Designing a minibinder against DicA

The target was the transcriptional repressor DicA from Eubacterium.

Target sequence: MNRIKELRKRLGMTQEEFGQKIGVTRGSISHYESEKHGAEPIDRIIYTICAQFGVNPDWLRGGDPPIYVQSETPGLLLHQLQEEYDLSPLDLEIIKAYITLPEADRKGIRKFVKNILTK

Starting binder, 84 residues: SPMTFEDLMLELAELHPPDERRLIEASARRIVRLARSESSSEADMIIILVELLRLARAYDRLPPRAQRRFKRLLRRWRRQRRRQ

Modelled complex:
Amino acid sequence: MNRIKELRKRLGMTQEEFGQKIGVTRGSISHYESEKHGAEPIDRIIYTICAQFGVNPDWLRGGDPPIYVQSETPGLLLHQLQEEYDLSPLDLEIIKAYITLPEADRKGIRKFVKNILTK
Amino acid sequence: SPMTFEDLMLELAELHPPDERRLIEASARRIVRLARSESSSEADMIIILVELLRLARAYDRLPPRAQRRFKRLLRRWRRQRRRQ
Repeated sequence: MNRIKELRKRLGMTQEEFGQKIGVTRGSISHYESEKHGAEPIDRIIYTICAQFGVNPDWLRGGDPPIYVQSETPGLLLHQLQEEYDLSPLDLEIIKAYITLPEADRKGIRKFVKNILTK
Repeated sequence: SPMTFEDLMLELAELHPPDERRLIEASARRIVRLARSESSSEADMIIILVELLRLARAYDRLPPRAQRRFKRLLRRWRRQRRRQ
């Protein structure tokens, strides 16, 4: 998958470093980056990459820009939040689940939460 | 006037010791400020989620009597919202 290789190179990481960040082997990264038929990672791996590095999942799958979600990188924000808030593993999984949702679903959730919090 | 989400969270804070109370109040105010922003971003939403998780844990730390008191306030707030 060419977009994974492009992302990794933009981040300045080796396959080993990239794999360590998302919890897979270097061999798995090499497989995902190949252009062989059937080499594409499952949705879980796609969304793990996007959560870790603040990437637009539609772009990673070959869709249109932007490469990164919004003007801020969620992965960097998540790291900053871990330092400030002492987040539990469950907290992290909930935040990652939100980040990896399609944009339409995130927009719907945001609208719902804003309605509850301001009325 | 109707009880807002911020009012409800300030009641939650009042059930906690003074040092923790200020932290809960700050969290509640930050959440509302971010939610009202016209330029709300995904970063703002992530901060809101983190702060909401923090408030949920503050509730979990309450003794049962205080939890029951807060639950009554929460039910009142929910009924009020259904009429808006």

All structures and binding effects described here are model predictions, not experimental findings.

1. Our first mutant, R57E, was likely a wash. On the binder's third helix, Arg57 had made a hydrogen bond to the target's Ser88 and a salt bridge with its Asp91. Glutamate instead put like charges side by side. New contacts elsewhere, including a salt bridge from binder Arg30 to target Glu84, may have compensated. We kept the starting design.

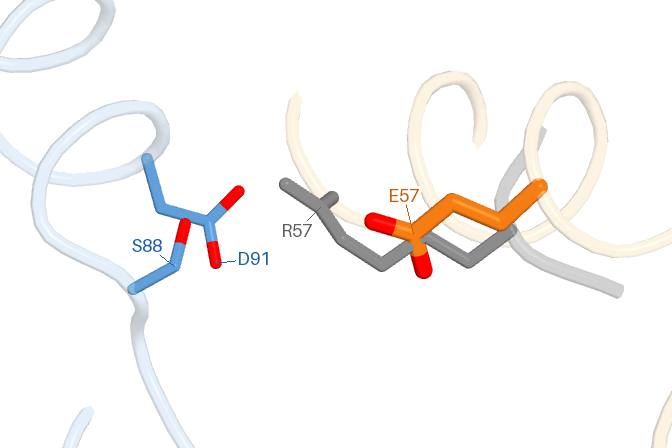
R57E near the target's Ser88 and Asp91, with the old side chain in gray, the new one in orange and target residues in blue. Dashes in these pictures mark polar contacts in a single prediction; a bond that most other predictions lack is treated as absent in the text.

2. Introducing E42L decreased the predicted affinity. Glu42, also on helix 3, had formed salt bridges with the target's Arg106 and Arg110 and a hydrogen bond to its Tyr98. Leucine can do neither, and the mutant could not be placed reliably on the target. This basic patch apparently called for an acid, and Glu42 stayed.

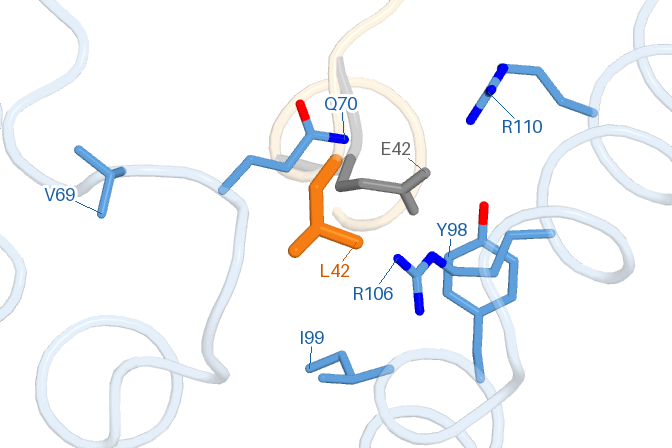
E42L with the target's Tyr98, Arg106 and Arg110.

3. S40D came out ahead of the best design so far in predicted binding. In the loop before helix 3, Ser40 had only grazed the target's Arg110. Aspartate formed a salt bridge with it, which probably explains the gain. Binder Ser39 also picked up a backbone hydrogen bond to target Lys114, while binder Arg81 lost a hydrogen bond to target Asn115. We carried S40D forward.

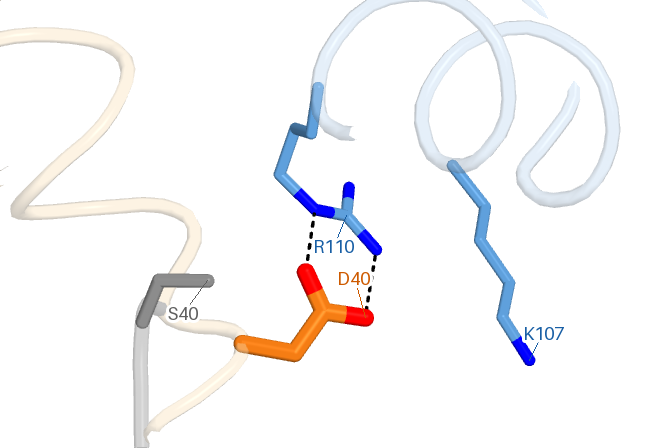
S40D beside the target's Lys107 and Arg110, with the two binders superimposed.

4. The mutant with I31Y and L53Y was expected to bind far less tightly than the best design so far. Ile31, on helix 2, had rested against the target's Leu117, and Leu53, on helix 3, against its Asp91. No dependable pose emerged. A ring may have crowded position 31, or either hydroxyl may have lacked a partner, but we could not separate the substitutions and dropped both.

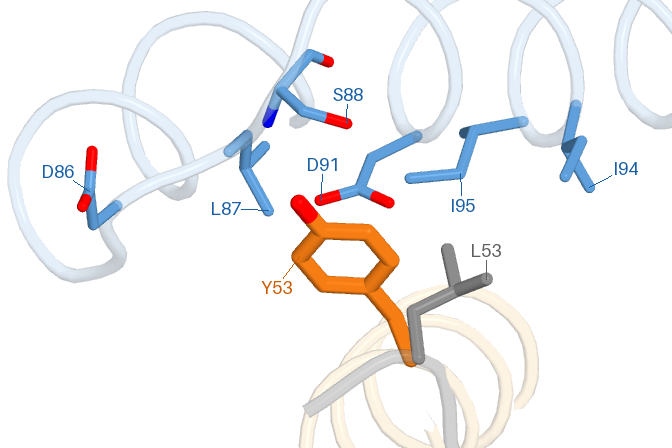
L53Y overlaid near the target's Asp91, Ile94 and Ile95.

5. R36Y together with I46A was a probable large impairment. Arg36, on helix 2, had lain against the target's Thr118, while Ile46, on helix 3, had nestled among its Leu77, Tyr98 and Ile99. The mutant's placement was uncertain. Shrinking isoleucine to alanine could have left a hydrophobic cavity, although Tyr36 may share the blame. Neither was kept.

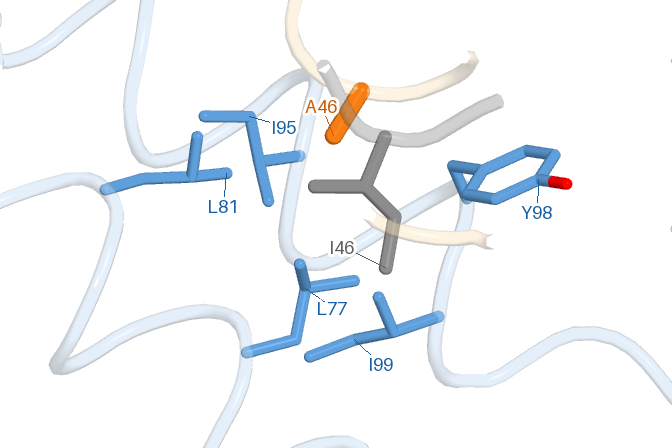
I46A among the target's Leu77, Ile95, Tyr98 and Ile99.

6. For A35Q with E42K, the model flagged a possible large loss of affinity. Ala35, on helix 2, had sat against the target's Lys114 and Leu117, where glutamine would need more room. Lysine at 42 would bring a positive charge to the target's Arg106 and Arg110 in place of the salt bridges. Either could explain why no reliable complex was found, and we discarded both.

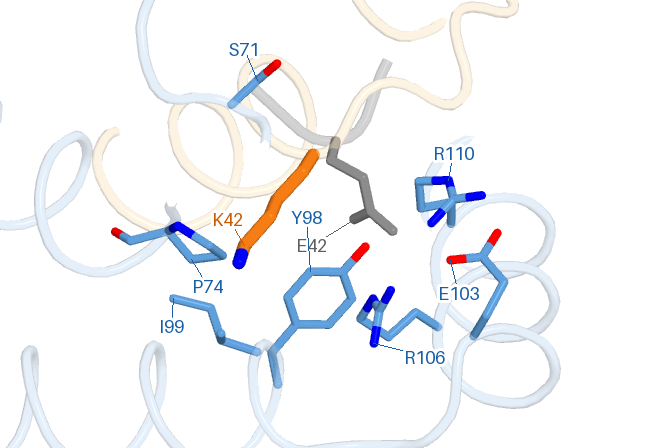
E42K overlaid near the target's Tyr98, Glu103, Arg106 and Arg110.

7. I31L with S41D was likely a setback. Leucine changed the branching of the side chain facing the target's Leu117, and aspartate replaced a loop serine that had just brushed its Arg110. Without a trustworthy pose, the contacts could not explain the result. An extra acid in this loop was evidently no guarantee of improvement, and we kept neither substitution.

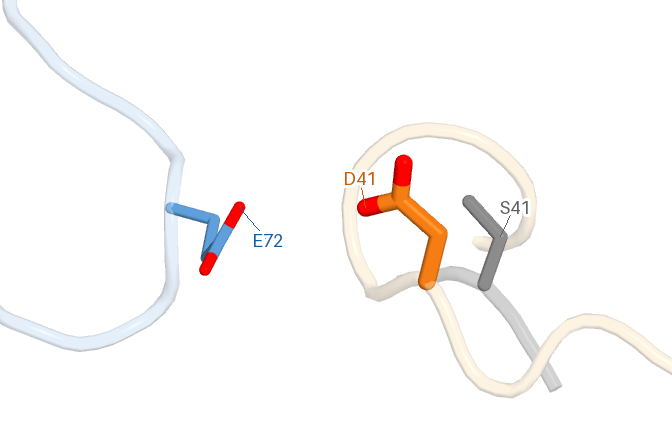
S41D with the target's Glu72.

8. Introducing E42D greatly increased the predicted affinity. Aspartate preserved the hydrogen bond to the target's Tyr98 and the salt bridges with its Arg106 and Arg110, and it remained near the like-charged Glu103. Binder Ile46 now also reached target Ile95. So little changed that the contacts hardly account for so large a gain. Perhaps the shorter acid made the same bonds with less flexibility to give up, or let helix 3 settle closer. This became the best design so far.

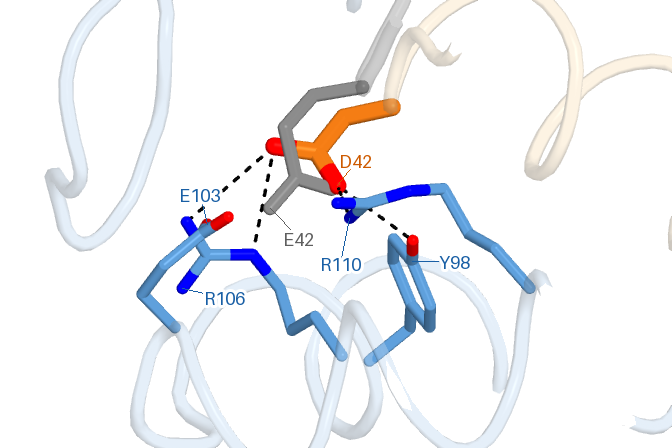
E42D with the target's Tyr98, Glu103, Arg106 and Arg110.

9. D19E with R54A bettered the best design so far in computed binding. Position 19, on helix 2, made no lasting contact with the target in either form. On helix 3, Ala54 lay against the target's Tyr85 as Arg54 had, so the long charged chain seemed dispensable. Alanine also favors helices, but the contacts did not explain the gain. Both substitutions went forward.

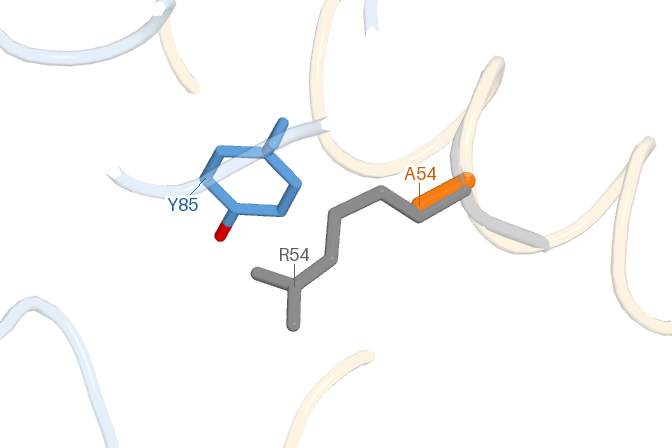
R54A beside the target's Tyr85, with the two binders superimposed.

10. The mutant with R36K, M45F and L53F was expected to bind more tightly than the best design so far. Lys36 kept the contact with the target's Thr118. On helix 3, Phe45 retained methionine's contacts with target Tyr98, Arg110 and Val113 and added Ile109. Phe53 kept target Asp91 and Ile95 and added Ile94. Elsewhere, binder Asp40 gained a salt bridge with target Lys114 and binder Val50 reached target Leu87, while binder Leu49 left target Tyr98. The rings plausibly covered the hydrophobic surface more fully, though no substitution could be credited alone. We kept all three.

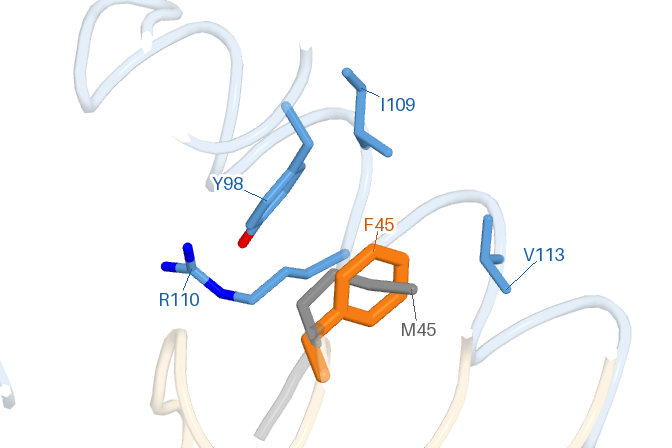
M45F against the target's Tyr98, Ile109, Arg110 and Val113.

11. S39D was a probable wash. Ser39, in the loop, had made a backbone hydrogen bond to the target's Lys114. Aspartate lost that bond and only skimmed the lysine, forming no salt bridge. The bond therefore seemed to matter little, and we left Ser39 in place.

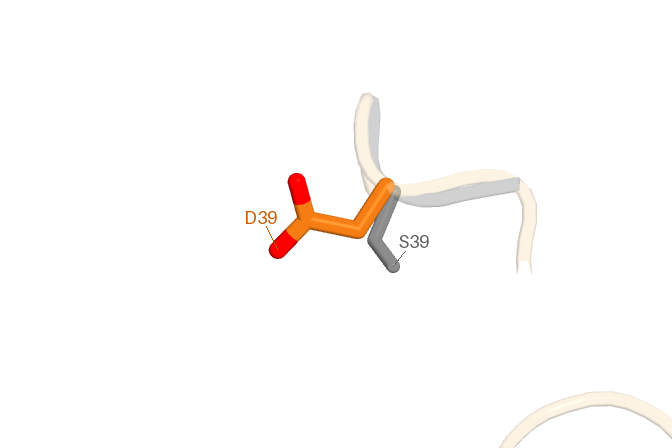
S39D with the two binders superimposed and no target residue close enough to draw.

12. For I47M with F53L, the model flagged a possible loss of affinity. On helix 3, Met47 made fuller contact with the target's Leu81 than isoleucine had. Leu53, however, held only target Asp91 and gave up Ile94 and Ile95, and binder Ala43 lost touch with target Glu72. The missing ring may have cost more than methionine supplied. We took neither.

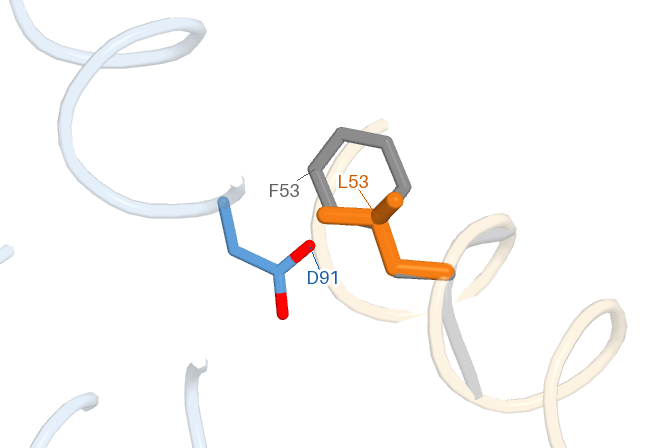
F53L beside the target's Asp91, with the two binders superimposed.

13. S39Y with F45W was likely a severe setback. Tyr39 lost the backbone bond to the target's Lys114 and found no stable contact. Trp45 touched the same target residues as phenylalanine, and Ala43 again parted from target Glu72. These changes explained the drop poorly, since losing that backbone bond had been harmless with S39D. Either bulky ring may have strained the fit, and both were dropped.

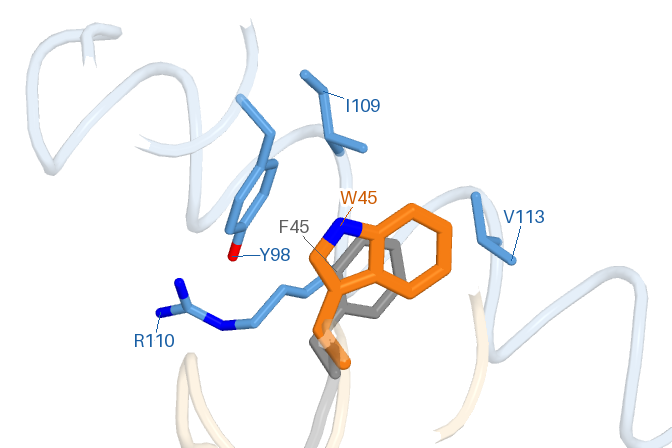
F45W against the target's Tyr98, Ile109, Arg110 and Val113.

14. Introducing I46P sharply decreased the predicted affinity. Ile46 had been surrounded by the target's Pro74, Leu77, Ile95, Tyr98 and Ile99, and proline retained only Tyr98. Proline also lacks the backbone NH that a helix uses for hydrogen bonding, so it may have distorted helix 3 while emptying the pocket. Ile46 stayed.

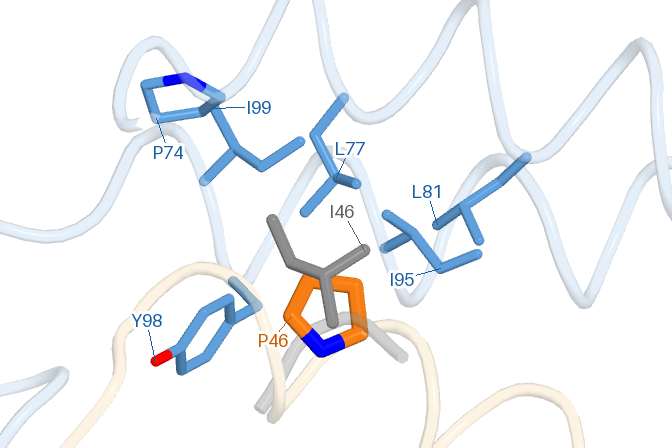
I46P among the target's Pro74, Leu77, Ile95, Tyr98 and Ile99.

15. V32L came out about level with the best design so far in predicted binding. On helix 2, valine and leucine alike only grazed the target's Leu117, so the extra carbon added no real packing. The contact between binder Ala43 and target Glu72 disappeared here too, suggesting that it counted for little. We retained Val32.

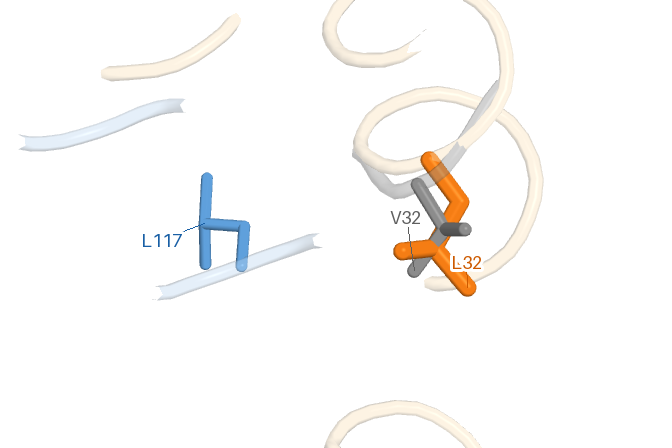
V32L near the target's Leu117.

16. The mutant with K36E and I47M was expected to bind about as well as the best design so far. Glu36 loosened the contact with the target's Thr118, and Met47 this time leaned on its Tyr85. Meanwhile, binder Ile46 lost target Pro74 and Leu77, and binder Glu51 stopped packing against that tyrosine. Gains and losses may have cancelled, and we adopted neither substitution.

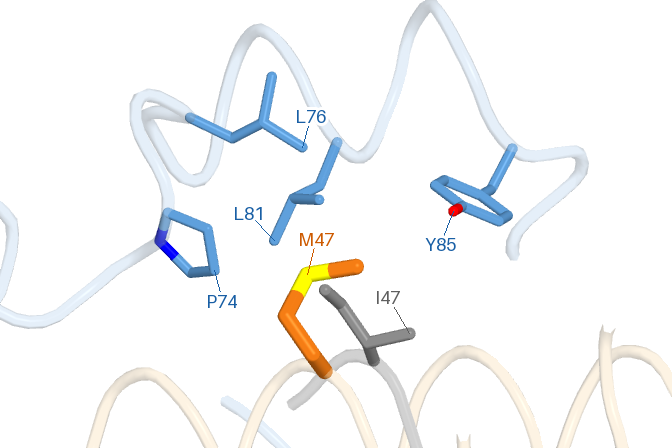
I47M near the target's Leu81 and Tyr85.

17. A43E, F53L and Q80D together were a probable impairment. On helix 3, Glu43 touched the target's Leu77, whereas alanine had touched its Glu72. Position 80, on helix 4, had no persistent target contact before or after. Leu53 again let go of target Ile94 and Ile95, a plausible cause, though the new charge beside a hydrophobic residue could also have hurt. None was kept.

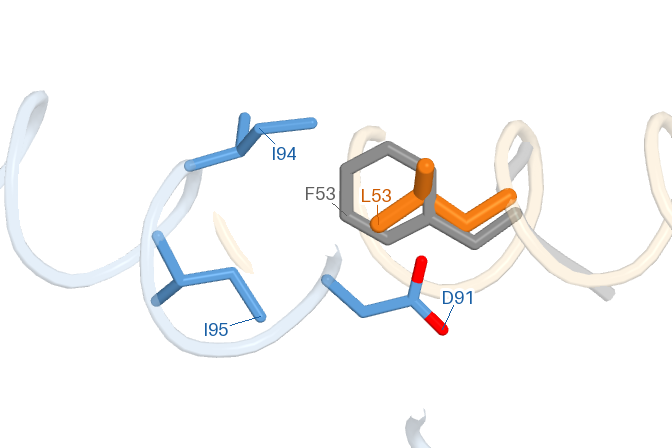
F53L with the target's Asp91, Ile94 and Ile95.

18. For L52F, F53L and K71R, the model flagged a possible loss of affinity. On helix 3, Phe52 lost leucine's faint contact with the target's Leu117, while position 71, on helix 4, stayed out of the interface. Binder Asp40 lost its salt bridge with target Lys114, and Leu53 once more held only target Asp91. Every mutant carrying F53L had fared worse, which pointed to the ring's value, although that substitution was never tested alone. We discarded all three.

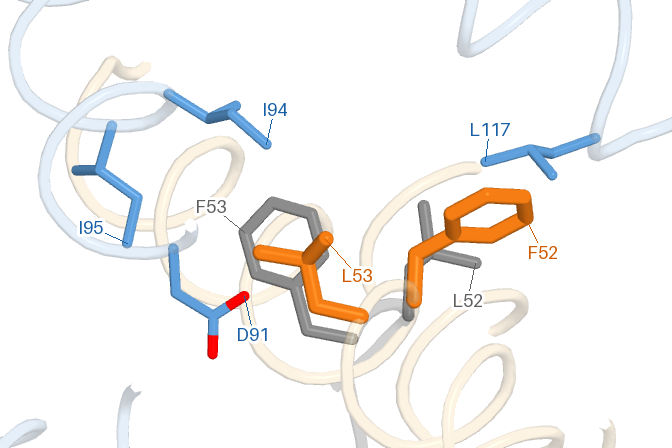
F53L and L52F with the target's Asp91, Ile94, Ile95 and Leu117.

The best design overall was mutant 10, carrying D19E, R36K, S40D, E42D, M45F, L53F and R54A. Its interface was modelled with confidence, and it was predicted to bind far better than the starting design.

Final sequence: SPMTFEDLMLELAELHPPEERRLIEASARRIVRLAKSESDSDADFIIILVELFALARAYDRLPPRAQRRFKRLLRRWRRQRRRQ

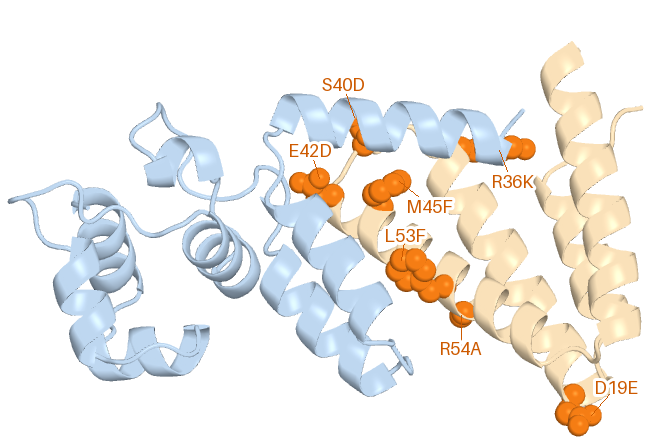
The final complex, with the target in pale blue, the binder in pale orange and the side chains that differ from the start as orange spheres.

So what did this target want? The predictions favored acids facing its basic patch. Binder Asp42 engaged target Arg106, Arg110 and Tyr98, and clearly outdid glutamate, while binder Asp40 reached target Arg110 and Lys114. Placement mattered, since an acid at binder position 39 added nothing.

They also favored well-fitted hydrophobic side chains along helix 3. Binder Ile46 filled the pocket around target Leu77, Ile95, Tyr98 and Ile99. Binder Phe45 covered target Tyr98, Ile109 and Val113, and binder Phe53 covered target Ile94 and Ile95, although the evidence for both rings came from combined substitutions. On the flanks, binder Phe5, Ile31 and Ala35 met target Leu117, Val50 and Glu51 met target Tyr85, and Trp77 and Arg81 met target Ile116. Binder positions 32, 39 and 57 each tolerated a lone substitution, and alanine sufficed at 54.

Above all, the predictions argued against removing the charge at binder position 42 or putting proline at 46. With less certainty, because the substitutions came in combination, they disfavored changing Ile31 or Ala35, and placing tyrosine at 36 or 39, lysine at 42, tryptophan at 45, alanine at 46, or leucine or tyrosine at 53.